# Nanobody design against HycA

How can one binder suit a surface where acids, bases and aromatic rings lie side by side? This site on the formate hydrogenlyase regulatory protein HycA, from Actinomycetes, mixes all three across strands, helices and loops. Covering its rings shields nonpolar surface from water, but burying the neighbouring charges is costly unless they find partners.

Target sequence: MRLPDVIPIKYEPDYRTGRIGRHAGGQFFADITGAYQEGVRPGRDWRNQQRIYAVLHLFDEIGHHTGSNLRFTGFRGDSPAAVEAAEQVLSNWLAGLDAVTNCSIGIRPFRVDFDNVVFGLIDETTDDPDEGHGGPWAELYPQRLGFYEPWNGEYDT

Starting nanobody: EVQLQASGGGLVQAGGSLRLSCAASGRPFKRRIDAWFRQAPGKEREFVTAINDKNGATSYTDSVKGRFTISRDNAKNTVYLEMNSLKPEDTAVYYCATQRASRRQEGFGPEEFNYWGQGTQVTVSS

Backbone model:
């Protein structure tokens, strides 16, 4: 079993996909998210381990990744300041896009390694009954949004 | 949808023991992490312990190691917290929580967990 070429992502203003859509150059996915660097095992000091990022991923009209803007703005323990800084950075990036409309998008898997953090939409399909989800699975990182059949843009968190 | 029901709290003397239970209902994830958090008055909710559904691996915050034990009964879809050698500092509302495990990101902060029980009060008198 394998993923479809293009994975729909539903626009949900009240949940986890509230800043996605189209612009003059194609499609975009924007977010503010926490992440851990690879190899970090979060423990009781997790607030000083979780990094806050402003995220803007850009795609062409048929879903190929064309670029990303990514900015570390502080640790979770520095909130609300870290989150407020990320909001400002993302607001500035979005202001640079022309003809923005928030809507559902369709994008292809992609991966960006930045700050020793994995970002992107990655094929996590596996036949291992203890690891798998009963079929093809695409996961968006670091947000951990899982996409699956029937590919209607809905996701697990 | 997962619903969690925590129980087993109460008042106990220092040095005593309690067993907390967290029963889950609904469709659980195949790979998941079950955890206990606690929140003392005037403090933020903090991680206590977690167990990975697949391999039974456990994690504990330092202040409870050797005194607390997390376990899971898959037949009953229930997670337990055995608390021994209780101290007044353990007084808190204890919450159980569950997250879907992910292959590339893991964390034990409260926002990492999507489903929460209502909490059960544990009070340890000196």
């Amino acid at each position: 079993m394998r993923l479809p070429d293009v994975i729909p992502i539903k626009y949900e203003p009240d949940y986890r996909t509230g800043r996605i859509g189209r612009h003059a150059g194609g499609q975009f996915f924007a977010d503010i998210t926490g992440a851990y660097q690879e190899g970090v095992r979060p423990g009781r000091d997790w607030r000083n381990q979780q990094r806050i990022y402003a995220v803007l991923h850009l795609f062409d009209e048929i879903g190929h990744h064309t670029g990303s803007n990514l900015r570390f703005t502080g640790f979770r323990g520095d909130s609300p300041a870290a989150v407020e800084a990320a909001e400002q950075v993302l607001s500035n990036w979005l202001a640079g896009l022309d003809a923005v409309t928030n809507c559902s998008i369709g994008i292809r898997p992609f991966r960006v390694d930045f700050d020793n953090v994995v970002f992107g939409l990655i094929d996590e399909t596996t036949d291992d009954p203890d690891e798998g989800h009963g079929g093809p699975w695409a996961e968006l990182y670091p947000q951990r949004l899982g996409f699956y059949e029937p590919w209607n843009g809905e996701y697990d968190t | 949808e997962v619903q969690l029901q925590a129980s087993g709290g109460g008042l106990v003397q220092a040095g005593g023991s309690l067993r907390l239970s967290c029963a889950a209902s609904g469709r659980p994830f195949k790979r998941r992490i079950d955890a206990w958090f606690r929140q003392a008055p005037g403090k933020e909710r903090e991680f206590v312990t977690a167990i990975n559904d697949k391999n039974g691996a456990t994690s504990y915050t330092d202040s409870v190691k050797g005194r607390f034990t997390i376990s899971r009964d898959n037949a009953k879809n229930t997670v337990y917290l055995e608390m021994n050698s209780l101290k007044p500092e353990d007084t808190a509302v204890y919450y159980c929580a569950t997250q879907r495990a992910s292959r590339r990101q893991e964390g034990f902060g409260p926002e990492e967990f999507n489903y929460w029980g209502q909490g059960t009060q544990v009070t340890v008198s000196s």

Numbering is sequential along each chain, with no antibody scheme applied. The nanobody initially engages mainly through its third binding loop, CDR3. Each design is compared with the parent sequence, the best one up to that point. All structures and effects here are computed, and none is confirmed by experiment.

## 1. E111D

The predicted effect of E111D in CDR3 is positive. Glutamate lies against target W46 and forms a salt bridge with target R76. Aspartate keeps both contacts and adds a hydrogen bond to target Q50, suggesting that the shorter side chain places the same charge more suitably. E111D is carried forward.

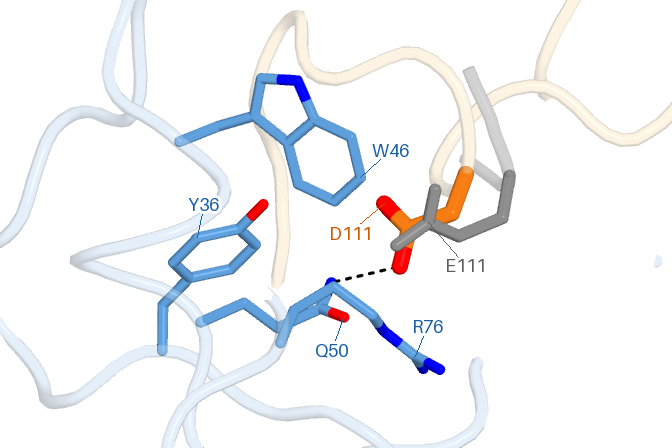
E111D, with the old side chain in gray, the new one in orange, and target Y36, W46, Q50 and R76 in blue. Each close-up shows one of several predicted models, with close polar atoms joined by dashes; the description keeps to bonds found in a majority of the models.

## 2. G109V

G109V in CDR3 is predicted to weaken binding. Glycine only grazes target W46, whereas valine rests against target P42 and W46. However, binder Q105 loses its contacts with target Y36 and P42, and binder P110 leaves W46. In this parent sequence, the new packing seems to come at its neighbours' expense.

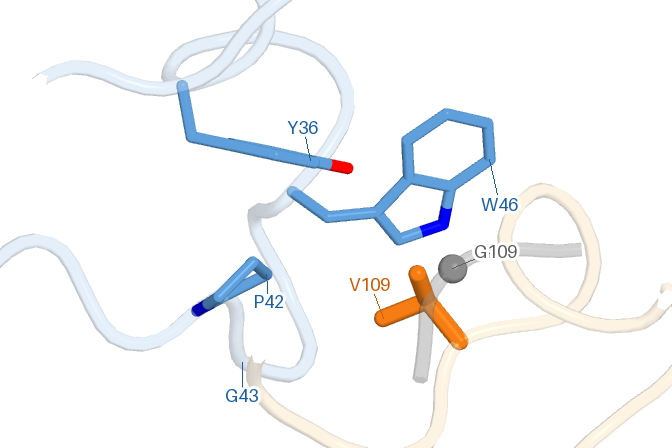
G109V beside target Y36, P42, G43 and W46.

## 3. G107Y

With G107Y in CDR3, predicted affinity decreases sharply. Glycine makes marginal contact with target P42, and the tyrosine design has no reliable modelled placement, so contacts cannot explain the loss. The parent sequence still carries only E111D.

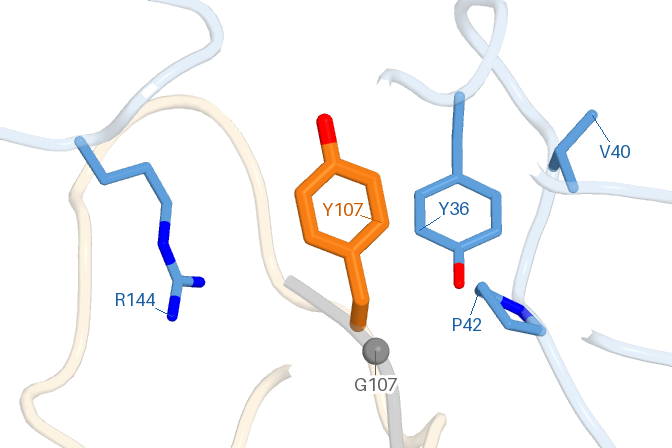
G107Y with target Y36, V40, P42 and R144.

## 4. G107Y/G109V

G107Y/G109V outperforms the parent sequence in silico. Where the glycines hardly reach the target, Y107 now lies against target Y36 and P42, and V109 against target P42 and W46. Binder E46 also gains a salt bridge with target R44.

Each change is unfavorable alone, so the benefit belongs to the pair. Possibly the two together support a loop shape that covers this nonpolar patch. Both are carried forward.

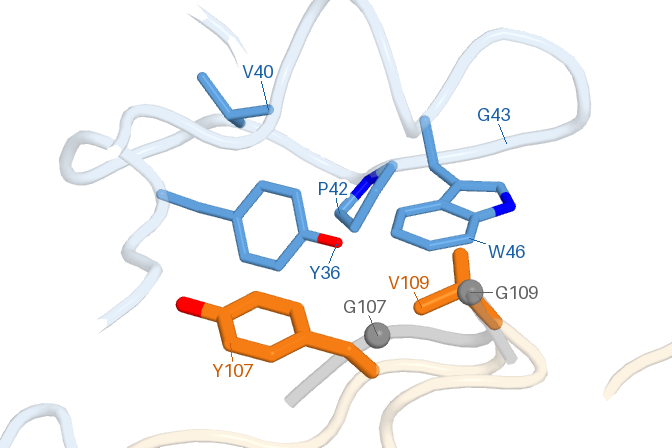
G107Y/G109V among target Y36, V40, P42, G43 and W46.

## 5. R31T/V109I

R31T/V109I is predicted to be damaging. In CDR1, R31 contacts target E131 and G132 and hydrogen-bonds to the E131 backbone, while the shorter threonine scarcely reaches that loop. I109 keeps valine's contacts and adds target G43. Lost CDR1 contact is a plausible cause, though neither change is isolated.

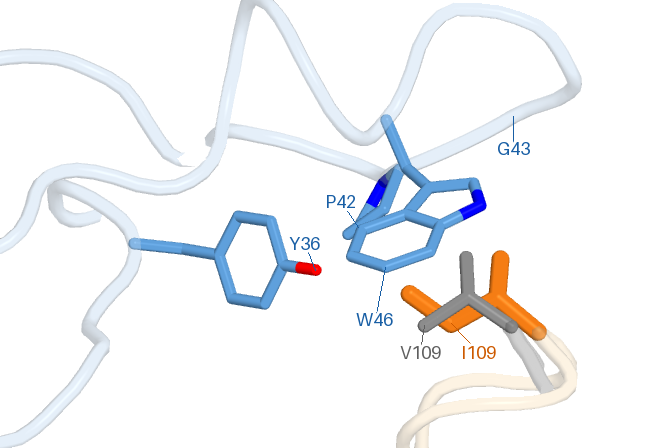
V109I near target Y36, P42, G43 and W46.

## 6. R100H/V109W

For R100H/V109W, the predicted effect is strongly negative. In CDR3, histidine replaces arginine's salt bridge to target E139 with a hydrogen bond and loses the hydrogen bonds to target R144. W109 spreads beyond valine's footprint onto target G43 and R44, while binder framework residues E44 and E46 lose their salt bridges to target R47 and R44. Broader contact at the changed positions apparently fails to repay these losses.

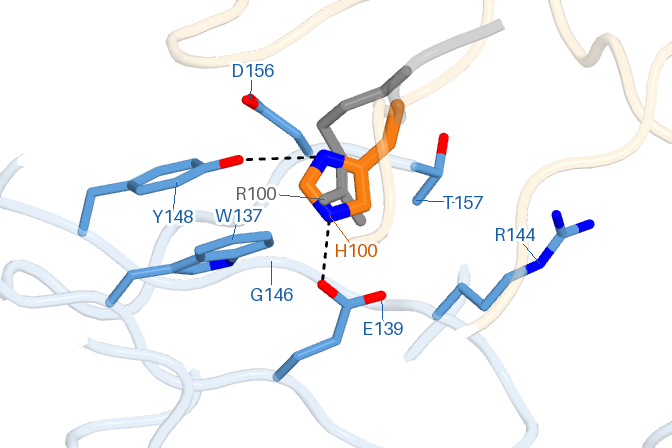
R100H with target W137, E139, R144, Y148 and T157.

## 7. R103P

R103P in CDR3 underperforms in silico. Arginine forms a salt bridge with target E124 and touches target T126. Proline contacts target E124 and E139 but offers no charge, and the nanobody shifts, losing both framework salt bridges. The missing charge or proline's constrained backbone could be responsible.

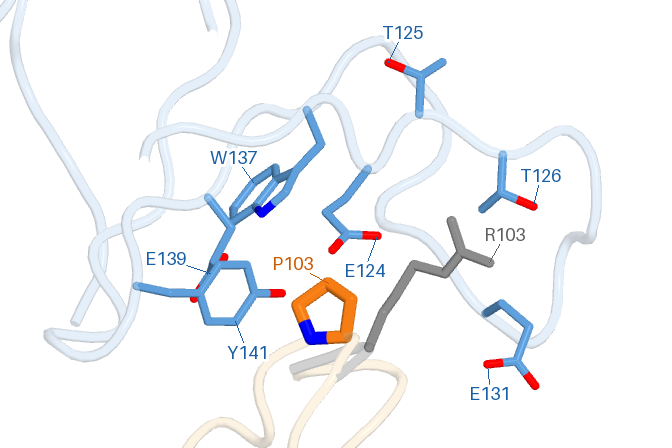
R103P beside target E124, T126 and E139.

## 8. F29W/P110R

F29W/P110R is predicted to weaken binding greatly. In CDR1, F29 just brushes target D156, whereas tryptophan reaches target G132 and W137. In CDR3, R110 contacts target W46 as proline does, but both framework salt bridges disappear. An added positive charge may suit the region around target R47 poorly, although the two changes cannot be separated.

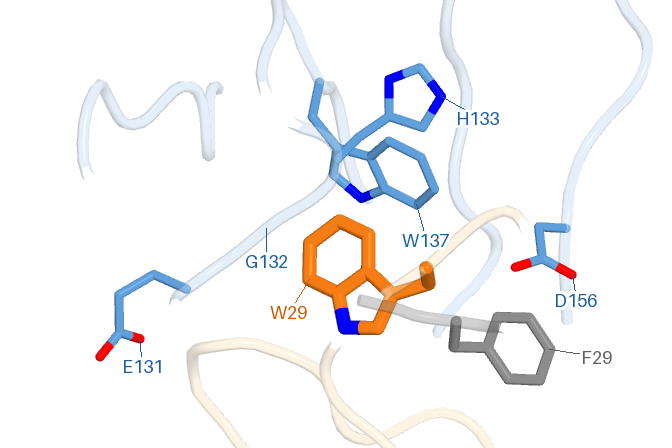
F29W, with the old binder laid onto the new pose, near target G132, W137 and D156.

## 9. R100W/R104M

Predicted affinity decreases steeply with R100W/R104M. In the parent sequence, these CDR3 arginines pair with target E139 and E124, respectively. Neither replacement can form a salt bridge, and tryptophan adds a rigid, bulky ring. The modelled complex is too uncertain to show which difference matters.

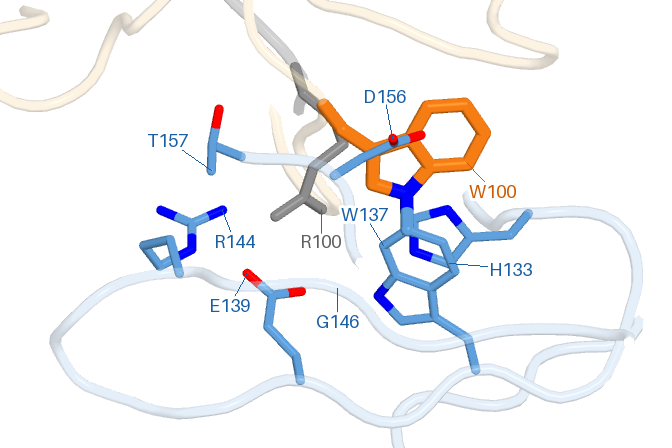
R100W among target W137, E139, R144, D156 and T157.

## 10. R100K/V109F

R100K/V109F underperforms by a wide margin in silico. Lysine retains the charge that R100 presents to target E139 but lacks its flat, branched hydrogen-bonding group. Phenylalanine is much larger than the valine lying against target P42 and W46. With no dependable structure, poor fit at either position remains a guess.

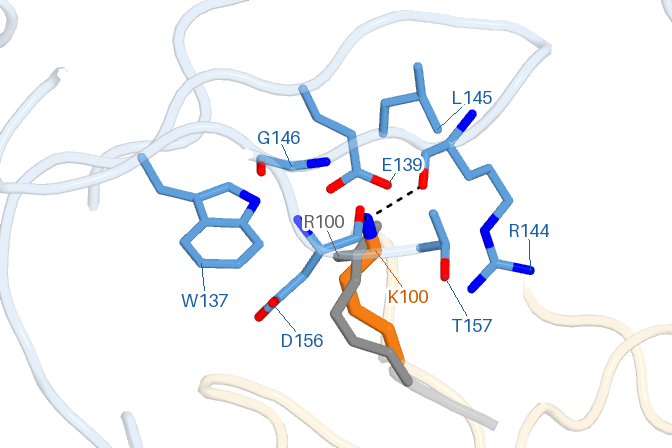
R100K with target W137, E139, R144 and D156.

## 11. S102Y/E112R

S102Y/E112R, both in CDR3, is predicted to be severely damaging. The small S102 hydrogen-bonds to target E139 and Y141, and E112 forms a salt bridge with target R144. Tyrosine could crowd the first site and arginine could repel R144, but the new contacts cannot be assigned with confidence.

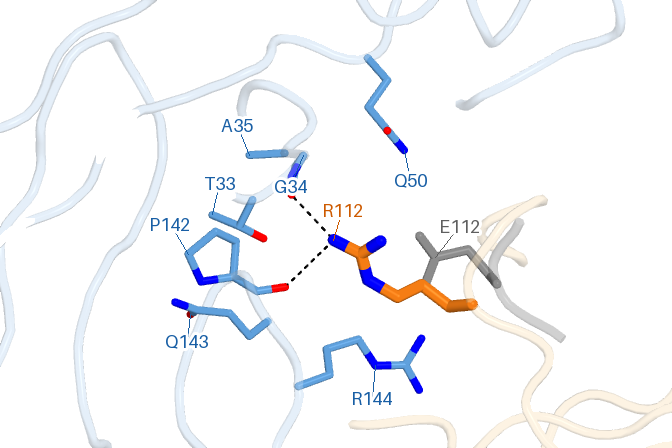
E112R near target Q50, P142, Q143 and R144.

## 12. R104H/P110L

R104H/P110L has a large negative predicted effect. R104 lies along target I122 and Y141 and pairs with target E124, despite the like charge of target R111 nearby. P110 rests on target W46. Histidine may lack the reach and charge needed, and leucine may loosen the loop, but no trustworthy placement is available to check either idea.

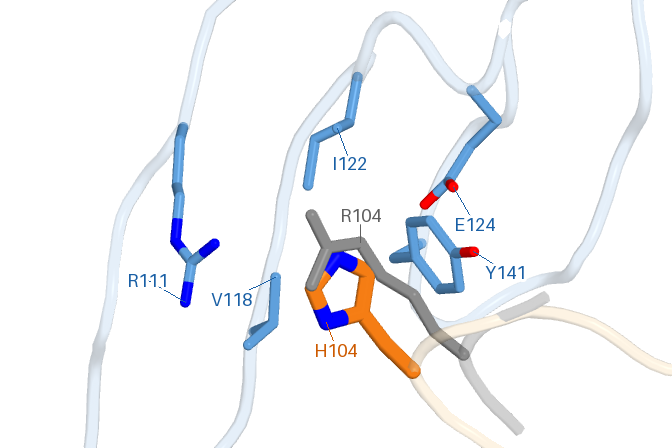
R104H beside target R111, I122, E124 and Y141.

## 13. Q105Y/D111N

Q105Y/D111N is predicted to weaken binding. In CDR3, tyrosine trades glutamine's contact with target Y141 for target Y36, P142 and R144. N111 keeps aspartate's contacts with target W46 and Q50 but is neutral. Elsewhere, CDR1 gains salt bridges while the framework loses them, and binder Q99 loses its hydrogen bond to target R144. These mixed exchanges point to no single cause.

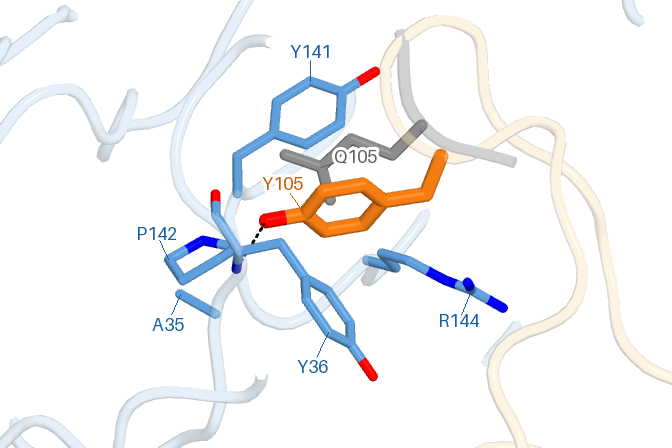
Q105Y with target Y36, Y141, P142 and R144.

## 14. V109P

With V109P, predicted affinity decreases greatly. Valine spans target P42 and W46, whereas proline contacts target Y36 and P42 and leaves W46. Proline also removes a backbone NH and restricts the loop, so both packing and shape may suffer.

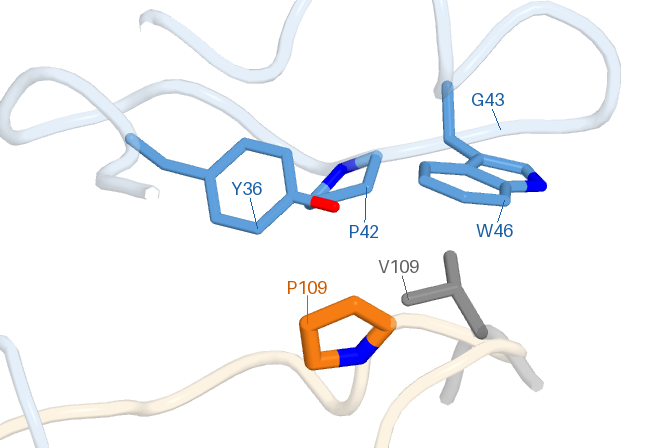
V109P among target Y36, P42, G43 and W46.

## 15. Y107S/D111S

Y107S/D111S is predicted to be highly damaging. The serines remove the ring that covers target Y36 and P42 and the carboxylate that bonds to target Q50. Losing two anchoring groups is a reasonable explanation, though the resulting complex is too uncertain to inspect.

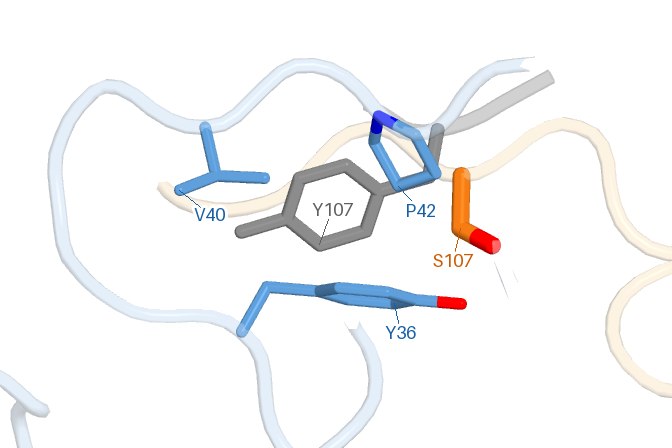
Y107S near target Y36, V40 and P42.

## 16. Y107M

Y107M underperforms in silico. Methionine touches target Y36 and P42 just as tyrosine does, so the contact partners do not explain the difference. A flat, rigid ring may fit these two cyclic side chains better than a flexible chain can. Design 4 remains the parent sequence.

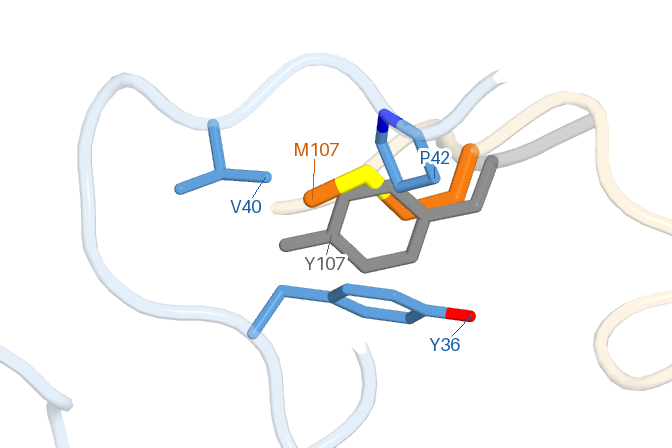
Y107M beside target Y36, V40 and P42.

## 17. R31Y/A57K

R31Y/A57K is predicted to strengthen binding. Y31 gives up arginine's hydrogen bond to the target E131 backbone but extends its packing from target E131 and G132 to H133. Binder K54 and A101 gain hydrogen bonds to the same target loop. Position 57, in CDR2, makes no lasting contact before or after, which makes Y31 the likelier contributor without proving it. Both changes are carried forward.

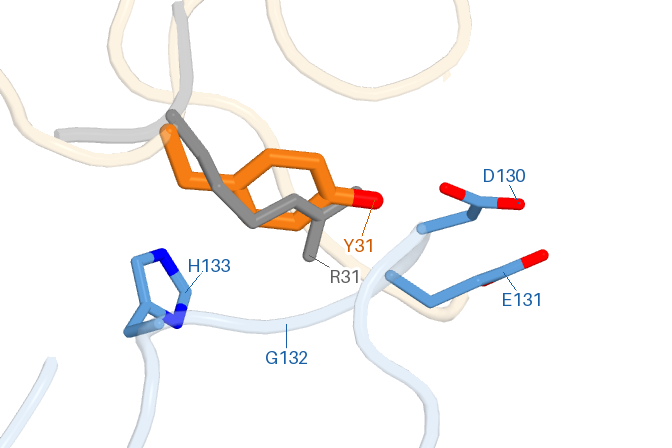
R31Y with target D130, E131, G132 and H133.

## 18. Y31W/R100I

Predicted affinity increases with Y31W/R100I. W31 lays a larger ring over target E131, G132 and H133. I100 loses the salt bridge to target E139 but retains packing against target W137, D156 and T157, and its backbone still hydrogen-bonds to target R144. It also rests against R144, where arginine brings a like charge close. Relief of that repulsion, the larger ring, or both may account for the gain. Both changes are kept.

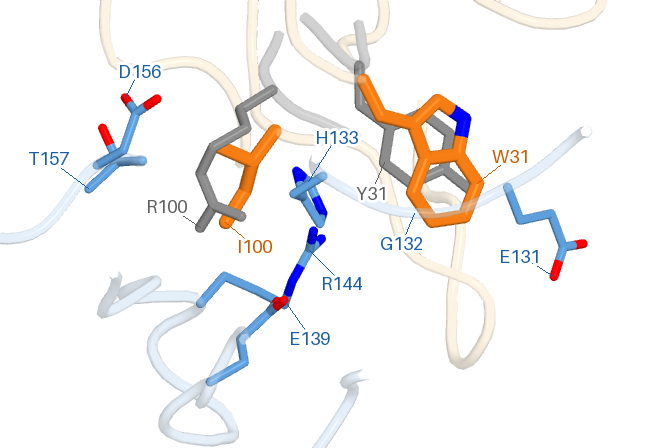
Y31W/R100I among target E131, G132, H133, E139, R144, D156 and T157.

## The resulting nanobody

Design 18 is the best overall and far outperforms the starting nanobody in silico, with a confidently predicted interface. It carries R31W/A57K/R100I/G107Y/G109V/E111D.

Final sequence: EVQLQASGGGLVQAGGSLRLSCAASGRPFKWRIDAWFRQAPGKEREFVTAINDKNGKTSYTDSVKGRFTISRDNAKNTVYLEMNSLKPEDTAVYYCATQIASRRQEYFVPDEFNYWGQGTQVTVSS

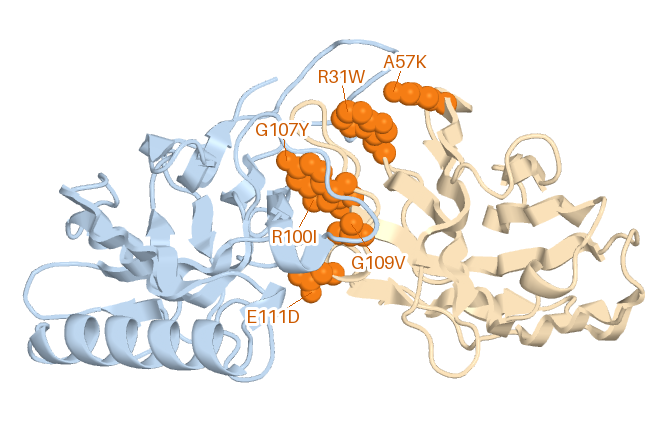
The final complex, with the target in pale blue, the binder in pale orange, and side chains that differ from the start as orange spheres.

## What HycA asks of a binder

The predictions favor nonpolar cover for target Y36, P42 and W46, supplied by binder Y107 and V109 as a pair, with P110 alongside. At binder position 111 they favor a short acid that can hydrogen-bond to target Q50.

They also favor an aromatic residue at binder position 31 against the target E131–H133 loop, together with isoleucine at 100 beside target W137 and R144, although both preferences come from paired changes. Binder R103 and R104 supply positive charge to target E131 and E124 in the final model, while binder R32 and E44 pair with target D156 and R47.

Single changes argue against proline at binder positions 103 or 109, methionine at 107, and introducing Y107 or V109 without the other. Paired changes suggest, less firmly, avoiding residues larger than valine at 109, replacement of P110, a neutral residue at 111, a positive one at 112, loss of R104, and histidine, lysine or tryptophan at 100. A new contact is best judged alongside whatever the rest of the modelled interface gives up for it.